# Side-chain requirements of a minibinder for a cyanobacterial polyketide cyclase/dehydrase

The site on this polyketide cyclase/dehydrase from Cyanobacteriota posed a problem of fitting one greasy surface to another. Its loops and helical segments presented tryptophan, phenylalanine, methionine, proline and branched aliphatic side chains, with few polar groups to fix a partner's orientation. A 63-residue minibinder had to cover this uneven surface without stranding its own polar atoms away from water.

Target sequence: MILNFSFKFIARKEKISCQFSLYKTYRVLSNAPVDVLWEKLINLGDVSWNPLLDHTNAPQGLRAKPGLIYQAVTRLMPIPIRVFVEKVNPGEFLSLRVLAIPGLENRVTYQVESTLIGTYVSCSITLRGWLSPFLWWMIRPYASQVVRKLAQSAESAQQVS

Starting binder sequence: DLEELIRRYEKFKSFKKLVERMYEYYKKTGEASEEFLKQLKAAIEFFDIMIKWLKKKIKKASA

In silico complex, binder last:
Amino acid sequence: MILNFSFKFIARKEKISCQFSLYKTYRVLSNAPVDVLWEKLINLGDVSWNPLLDHTNAPQGLRAKPGLIYQAVTRLMPIPIRVFVEKVNPGEFLSLRVLAIPGLENRVTYQVESTLIGTYVSCSITLRGWLSPFLWWMIRPYASQVVRKLAQSAESAQQVS
Amino acid sequence: DLEELIRRYEKFKSFKKLVERMYEYYKKTGEASEEFLKQLKAAIEFFDIMIKWLKKKIKKASA
Repeated sequence: MILNFSFKFIARKEKISCQFSLYKTYRVLSNAPVDVLWEKLINLGDVSWNPLLDHTNAPQGLRAKPGLIYQAVTRLMPIPIRVFVEKVNPGEFLSLRVLAIPGLENRVTYQVESTLIGTYVSCSITLRGWLSPFLWWMIRPYASQVVRKLAQSAESAQQVS
Repeated sequence: DLEELIRRYEKFKSFKKLVERMYEYYKKTGEASEEFLKQLKAAIEFFDIMIKWLKKKIKKASA
């Protein structure tokens, strides 16, 4: 984990923009199989498991592919955000770049890993730009729940009958 | 939940004032790049949208 370093206000000393970076990872162990978790993760048309999102403009059944751009409506703001699917390693890794505010970089990555005791699910959030501390304050209460809600949703889907 | 909405509303207002002071300072002194000034203006506009939206939600929750 890369530590939050740049919560310093040093922009006044130079004729350049202030830069901040923040990196945070959340991880849970799930009883659901990796395949179930992965399918929920890449289904762009159904984001009901995600506490940050209300819906997307992706058609039902559209799966994440590198290069796809879609719009997501969050619960935190009235304006849709653009999301770019950066990388997809099936059953392992999904990288998304969130394009909300000019000059702010936001990357969200998910990792799933099957083990003998269950499936680890991780969500890593990278923020870069001078608005990073503010955006983090805004999303932090929900960001901490993302992987837990994904796991709960996948575990519920496994319990058929 | 009304208290959380009010807390967010006040925080956006406070941060908007801070960014407005930053914008005026750097515009006056010329110490910031044109790109940084544009980012500050964009942030102020975003905060205005959020403040109006939260104000509506607070009124709806108070009714």

All structures and effects on binding came from computation, and none was measured experimentally. Every mutation was in the binder, and each mutant was compared with its parent, the best design up to that point.

## 1. E31K/L40I/A43Q/F47Y

In binder helix 2, L40 and A43 lay against target W130, and F47 against target F134. The loop residue E31 grazed target K15 and I16. Predicted affinity for this mutant went down sharply, and the starting design remained the parent. No reliable binding pose emerged. Larger, more polar side chains at 43 and 47 may have disrupted the aromatic contacts, but the four effects could not be separated.

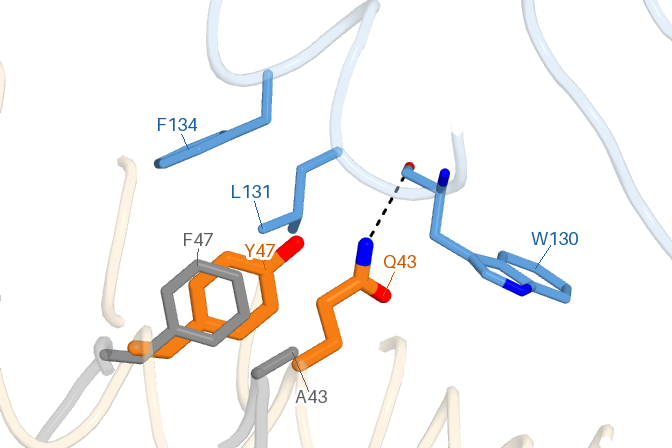
A43Q and F47Y near target W130, L131 and F134, with old side chains in gray, new ones in orange and target residues in blue. Each close-up shows one of several predicted models, with close polar atoms joined by dashes; only those that persist from model to model count as bonds in the text.

## 2. L40R

L40, in helix 2, rested on target W130. L40R was a predicted gain for binding and was carried forward. Arginine kept the contact, although binder F36 lost its own with W130. Arginine can lay its aliphatic stem or flat cationic group against an indole while staying partly hydrated, which may have suited this position.

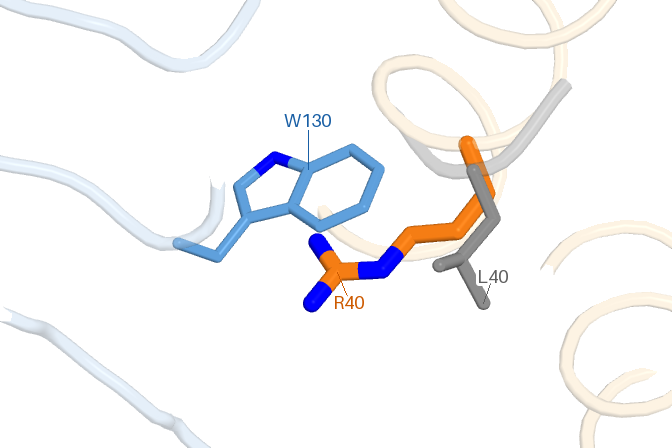
L40R beside target W130.

## 3. E4D/F12T/Q39E/F46L

In helix 1, E4 had no stable partner and F12 contacted target F134 and M138. In helix 2, Q39 touched target G103 and hydrogen-bonded to W130, while F46 covered target M77 and I101. Computed affinity following these mutations turned out higher, and all four were kept.

D4 formed a hydrogen bond to target Y142. E39 retained the bond to W130, added one to the G103 backbone and packed against P102 and W130. The smaller T12 kept F134, and L46 moved to target I79. Binder F47 gained target L131 and binder M50 gained F134, although R8 lost its bond to the target M138 backbone. New polar anchors and closer packing probably helped, but no single mutation could be credited.

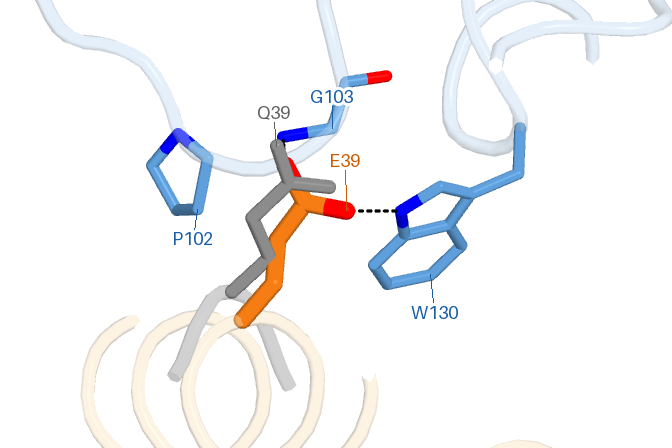
Q39E with target P102, G103 and W130.

## 4. R7Q/V19R/I49V

In helix 1, R7 brushed target W137 and V19 sat against W130; in helix 2, I49 contacted target P78. Predicted affinity went down steeply, and the mutant was discarded. It could not be placed on the target with confidence. A long, charged arginine may have fitted poorly in valine's space, though the other mutations could have contributed.

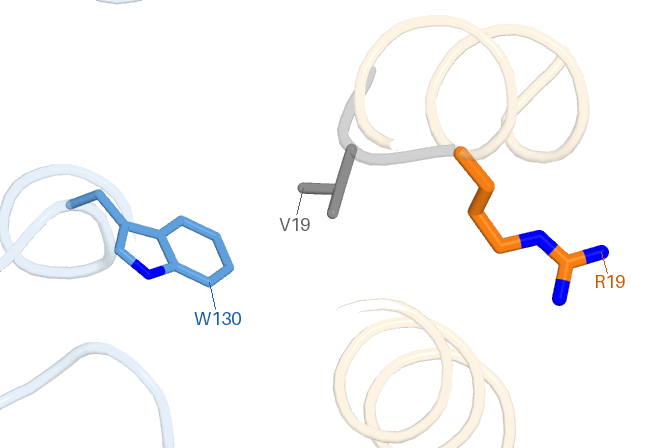
V19R, overlaid on the parent's pose, beside target W130.

## 5. V19T

V19 presented a small nonpolar side chain to target W130. V19T was a modelled loss for binding and was not retained. Threonine still touched W130, and binder M22 joined it there, but binder E39 lost its hydrogen bond to that indole and F15 lost target L131. Because threonine and valine have nearly the same shape, the hydroxyl was the likely liability.

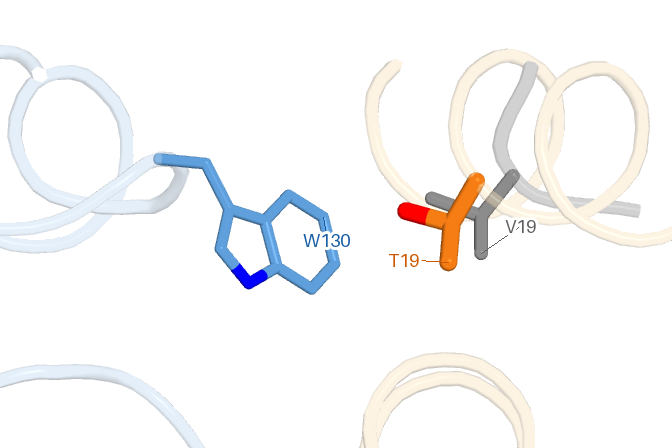
V19T beside target W130.

## 6. E39K

E39 lay against target P102, G103 and W130, hydrogen-bonding to the G103 backbone and to W130. Predicted affinity following E39K turned out lower, so glutamate stayed. Lysine made neither bond and only skimmed W130, and binder A42 also lost target P102. The indole and backbone NH groups are hydrogen-bond donors, so they probably needed an acceptor, which glutamate and glutamine offer and lysine does not.

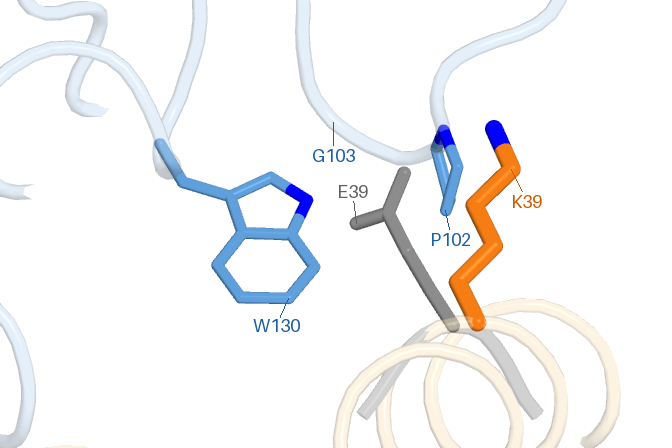
E39K with target P102, G103 and W130.

## 7. R7Y/K11I/T12S/M22E

Along helix 1, R7 grazed target W137, K11 packed against it, T12 met target F134, and M22 had no lasting contact. Predicted affinity went down markedly, and the parent was kept. In a shifted pose, Y7 hydrogen-bonded to the target W137 backbone and I11 contacted F134 and W137, but S12 hardly reached F134 or M138. Loss of the threonine methyl, or a charge at 22 that disturbed the binder's own packing, may have outweighed the new contacts.

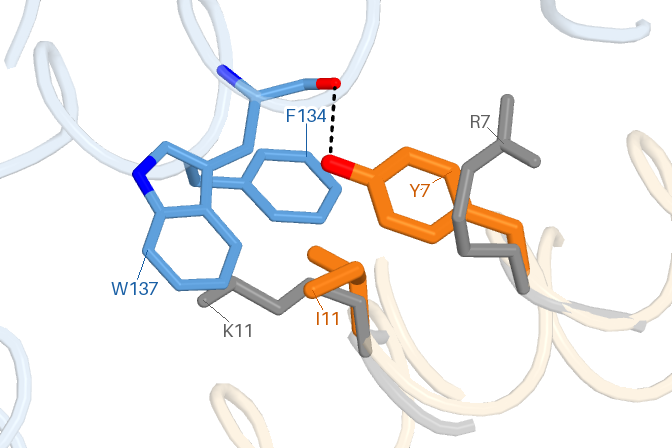
K11I and R7Y near target F134 and W137, with the old binder overlaid on the new pose.

## 8. F47Y

F47, in helix 2, contacted both L131 and F134 of the target. F47Y alone was a large predicted loss for binding and was dropped. Tyrosine kept F134, but both it and binder F15 lost target L131. The added hydroxyl probably found neither room nor a partner in this nonpolar patch, which may also have contributed to the result for mutant 1.

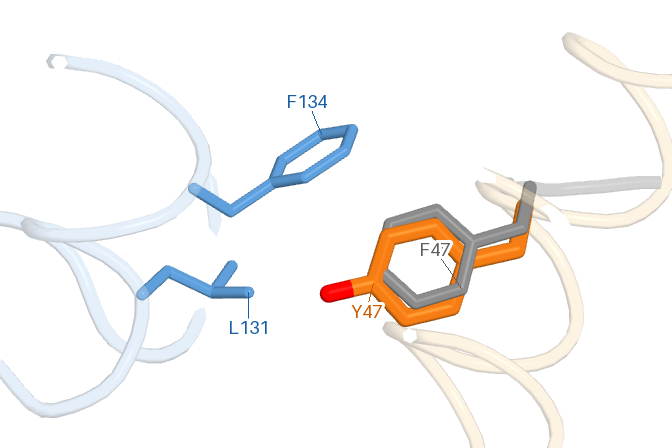
F47Y with target L131 and F134.

## 9. K11I

K11, in helix 1, lay along target W137. Computed affinity following K11I turned out higher, and this mutant became the parent. Isoleucine contacted target F134, W137 and M138 together, while binder F15 exchanged target L131 for P133. A branched hydrocarbon probably filled this hydrophobic corner better than a flexible, charged chain. The result suggested that the loss in mutant 7 arose from the accompanying mutations.

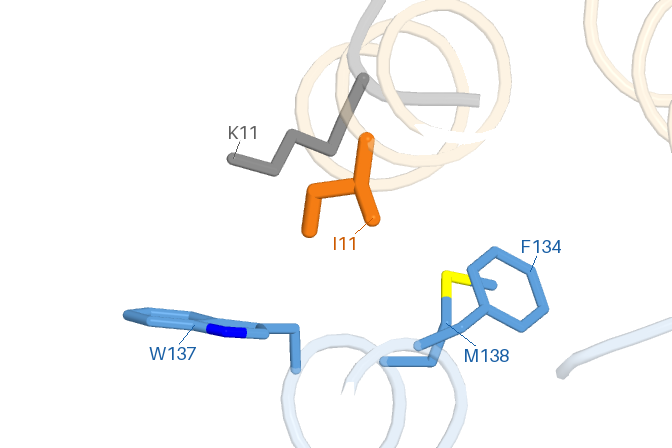
K11I with target F134, W137 and M138.

## 10. R8V

R8, in helix 1, hydrogen-bonded to the backbone of target R75 and lay across L76 and M138. Predicted affinity for the R8V mutant went down, and arginine was retained. Valine kept only M138. It evidently lacked both the reach and the donor groups to bridge the target's helix and loop.

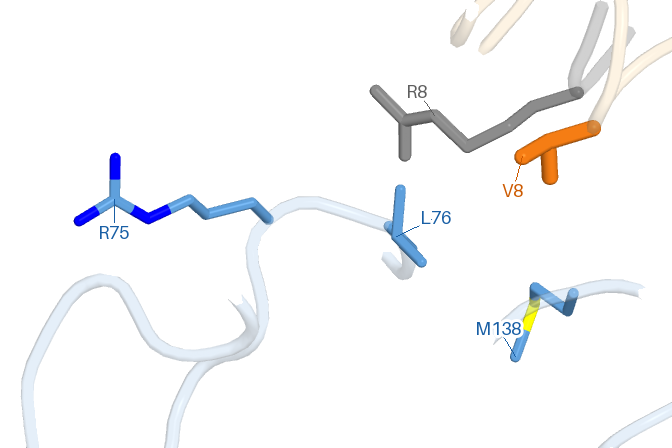
R8V with target R75, L76 and M138.

## 11. S14F/L18R/K55E

S14 and L18 in helix 1 and K55 in helix 2 had no persistent contact with the target. The combination was a predicted gain for binding and was carried forward. The pose shifted, yet none of the new side chains made a stable contact either, so the contacts did not explain the gain.

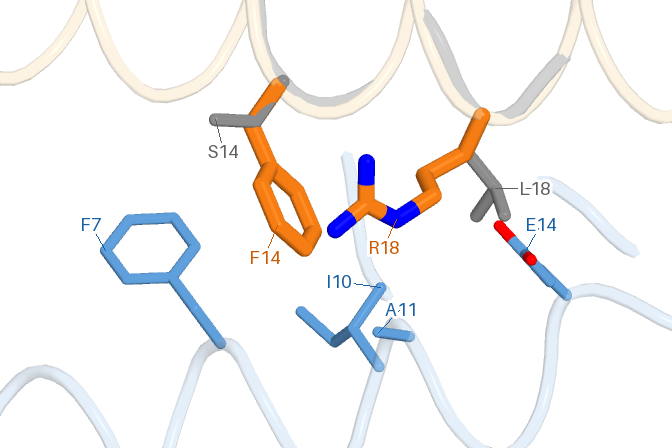
S14F and L18R with target F7, I10, A11 and E14, the old binder being overlaid on the new pose.

## 12. T12I/R18L/R21K/E31L

T12 touched target F134, whereas binder R18, R21 and E31 had no regular partner on the target. Modelled affinity following these mutations turned out much lower, and none was kept. I12 contacted F134 and M138, and L31 grazed target K13, but the binder moved: its L46 lost target I101 and its M50 lost F134. Extra bulk at 12 may have displaced helix 2, although the reversal at 18 and the other mutations were also candidates.

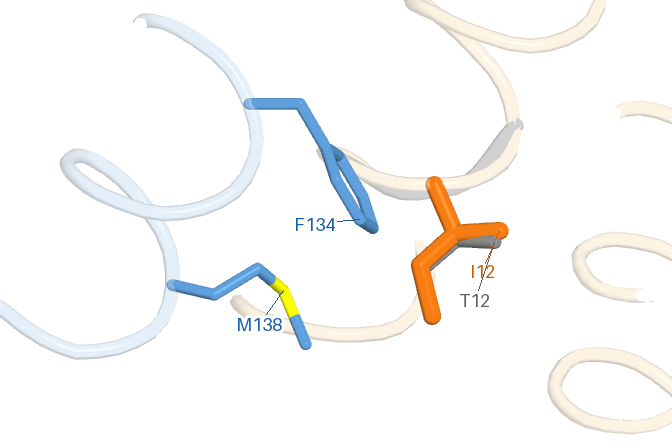
T12I near target F134 and M138, with the old binder overlaid on the new pose.

## 13. I11Y/R18F/F36Q

I11 contacted target F134, W137 and M138, while binder R18 and F36 made no sustained contact. Predicted affinity went down greatly, leaving the parent in place. The pose changed, Y11 failed to keep M138, and Q36 only brushed target K15. Binder F15 traded target P133 for L131, and L46 lost target I101. Tyrosine may have been too large for the corner that isoleucine filled, though it was not tested alone.

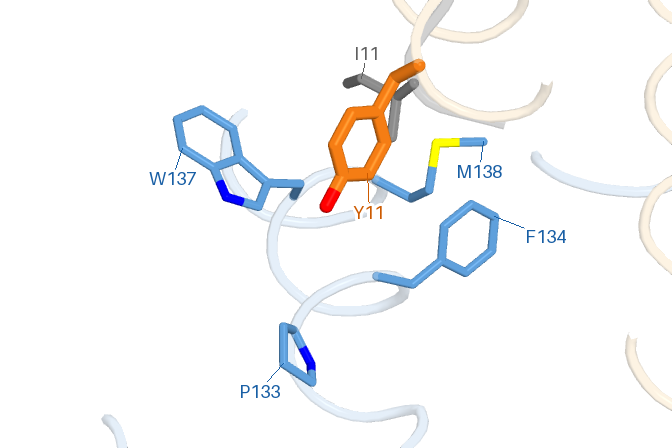
I11Y near target P133, F134, W137 and M138, with the old binder overlaid on the new pose.

## 14. F47L

F47 spanned target L131 and F134. F47L was a computed loss for binding and was not adopted. Leucine held only F134, and as the pose shifted, binder A43 gained target P102 while L46 lost I101. Hydrophobicity alone seemed insufficient, and the length and flat face of the phenyl ring probably mattered too.

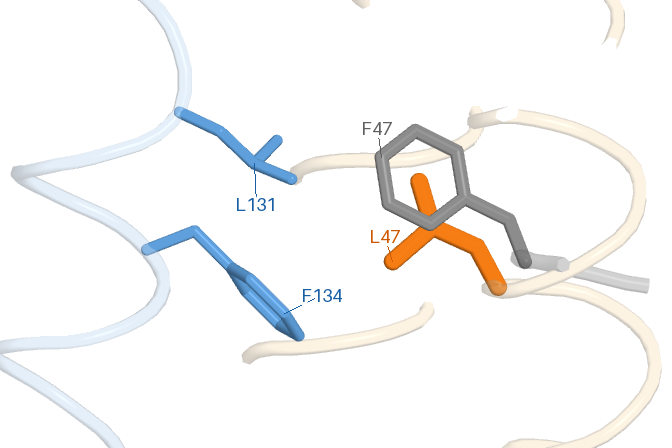
F47L with target L131 and F134.

## 15. F47D

The parent's F47 rested on the nonpolar pair of target L131 and F134. Predicted affinity following F47D turned out far lower, and phenylalanine again stayed. No dependable pose was found. Aspartate presumably removed the ring's packing and introduced a charge that would be costly to bury.

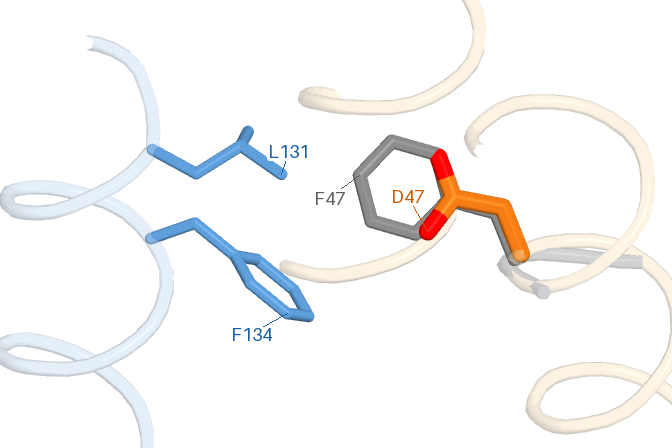
F47D, overlaid on the parent's pose, with target L131 and F134.

## 16. F14Y

F14, in helix 1, had no steady partner on the target. Predicted affinity for the F14Y mutant stayed about the same, and the parent was retained. Tyrosine made no lasting contact either, although binder E39 no longer packed against target P102 and G103. The hydroxyl was probably tolerated because it lay outside the close-packed interface.

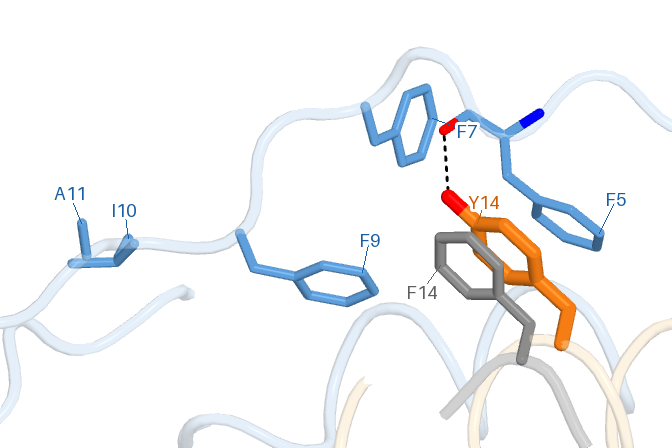
F14Y with target F5, F7, F9, I10 and A11.

## 17. D4M/R7K/F14M/M50S

D4 packed against and hydrogen-bonded to target Y142. R7 bonded to the backbone of target W137 and M138 and touched P141. F14 had no stable contact, and M50, in helix 2, bridged target M77 and F134. This set was a large predicted loss for binding and was discarded.

In the altered pose, M4 only grazed target Y142, K7 only W137, and S50 only M77 and I79. Binder R8 lost its bond to target R75, and I11 lost F134 and M138. Removing polar anchors and a hydrophobic bridge together probably loosened both helices.

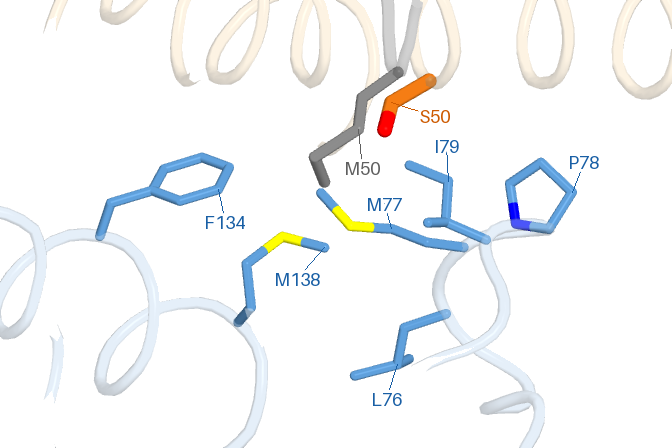
M50S with target L76, M77, P78, I79, F134 and M138.

## 18. R8S/F14L/F15Y/L46I

R8 bonded to the target R75 backbone and contacted L76 and M138. F14 had no fixed partner, F15 covered target P133 and F134, and L46 met target I101. Modelled affinity following these mutations turned out much lower, and the parent stood.

The pose shifted, though Y15 kept its partners and I46 added target P102. S8 retained only M138, while binder R7 lost its bond to the M138 backbone and came close to the like-charged target R140. Shortening residue 8 plausibly contributed, as in mutant 10, but its share was not isolated.

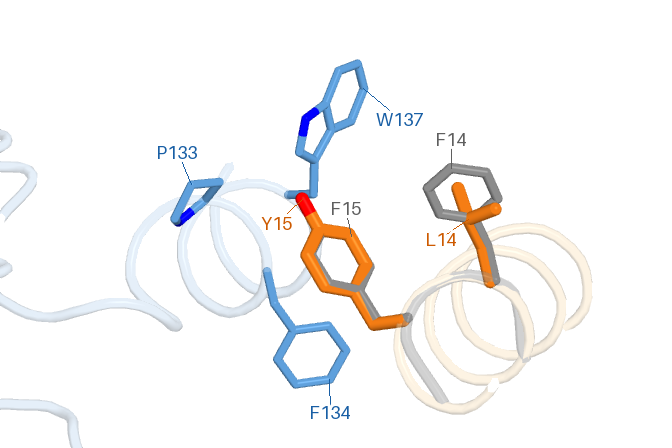
F15Y and F14L near target P133, F134 and W137, with the old binder overlaid on the new pose.

## The best design and the preferences of the site

Mutant 11 was the best design overall, carrying E4D/K11I/F12T/S14F/L18R/Q39E/L40R/F46L/K55E relative to the start. Its interface was modelled with confidence, and its predicted binding was far better than that of the starting design.

Final binder sequence: DLEDLIRRYEITKFFKKRVERMYEYYKKTGEASEEFLKERKAAIELFDIMIKWLEKKIKKASA

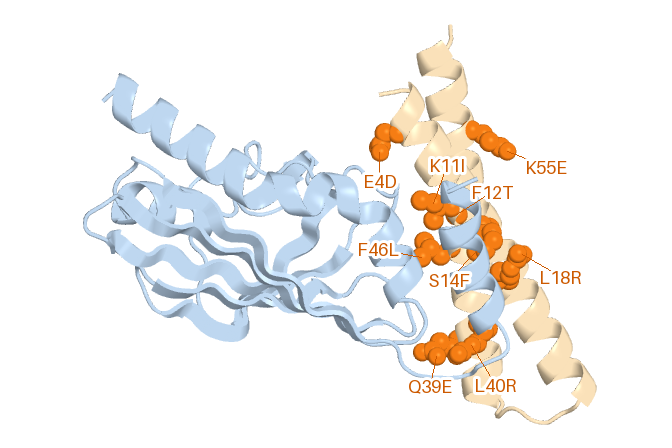
The whole final complex, with the target in pale blue, the binder in pale orange and side chains that differ from the start as orange spheres.

The predictions favored a closely fitted hydrophobic center: phenylalanine at binder position 47 against target L131 and F134, and isoleucine at 11 against F134, W137 and M138. Around target W130 they favored nonpolar valine at 19, arginine at 40 and a hydrogen-bond acceptor such as glutamate at 39. Binder T12, F15, A43, L46, I49, M50 and W53 completed the packing, although none was varied alone.

At the rim, the predictions favored arginine at 8, long enough to reach the target R75 backbone. Binder D4 and R7 added bonds to target Y142 and the W137/M138 backbone, with less direct evidence of their value. The changes to avoid, by these predictions, were a hydroxyl at 19 or 47, a smaller or charged residue at 47, lysine at 39 and a short side chain at 8.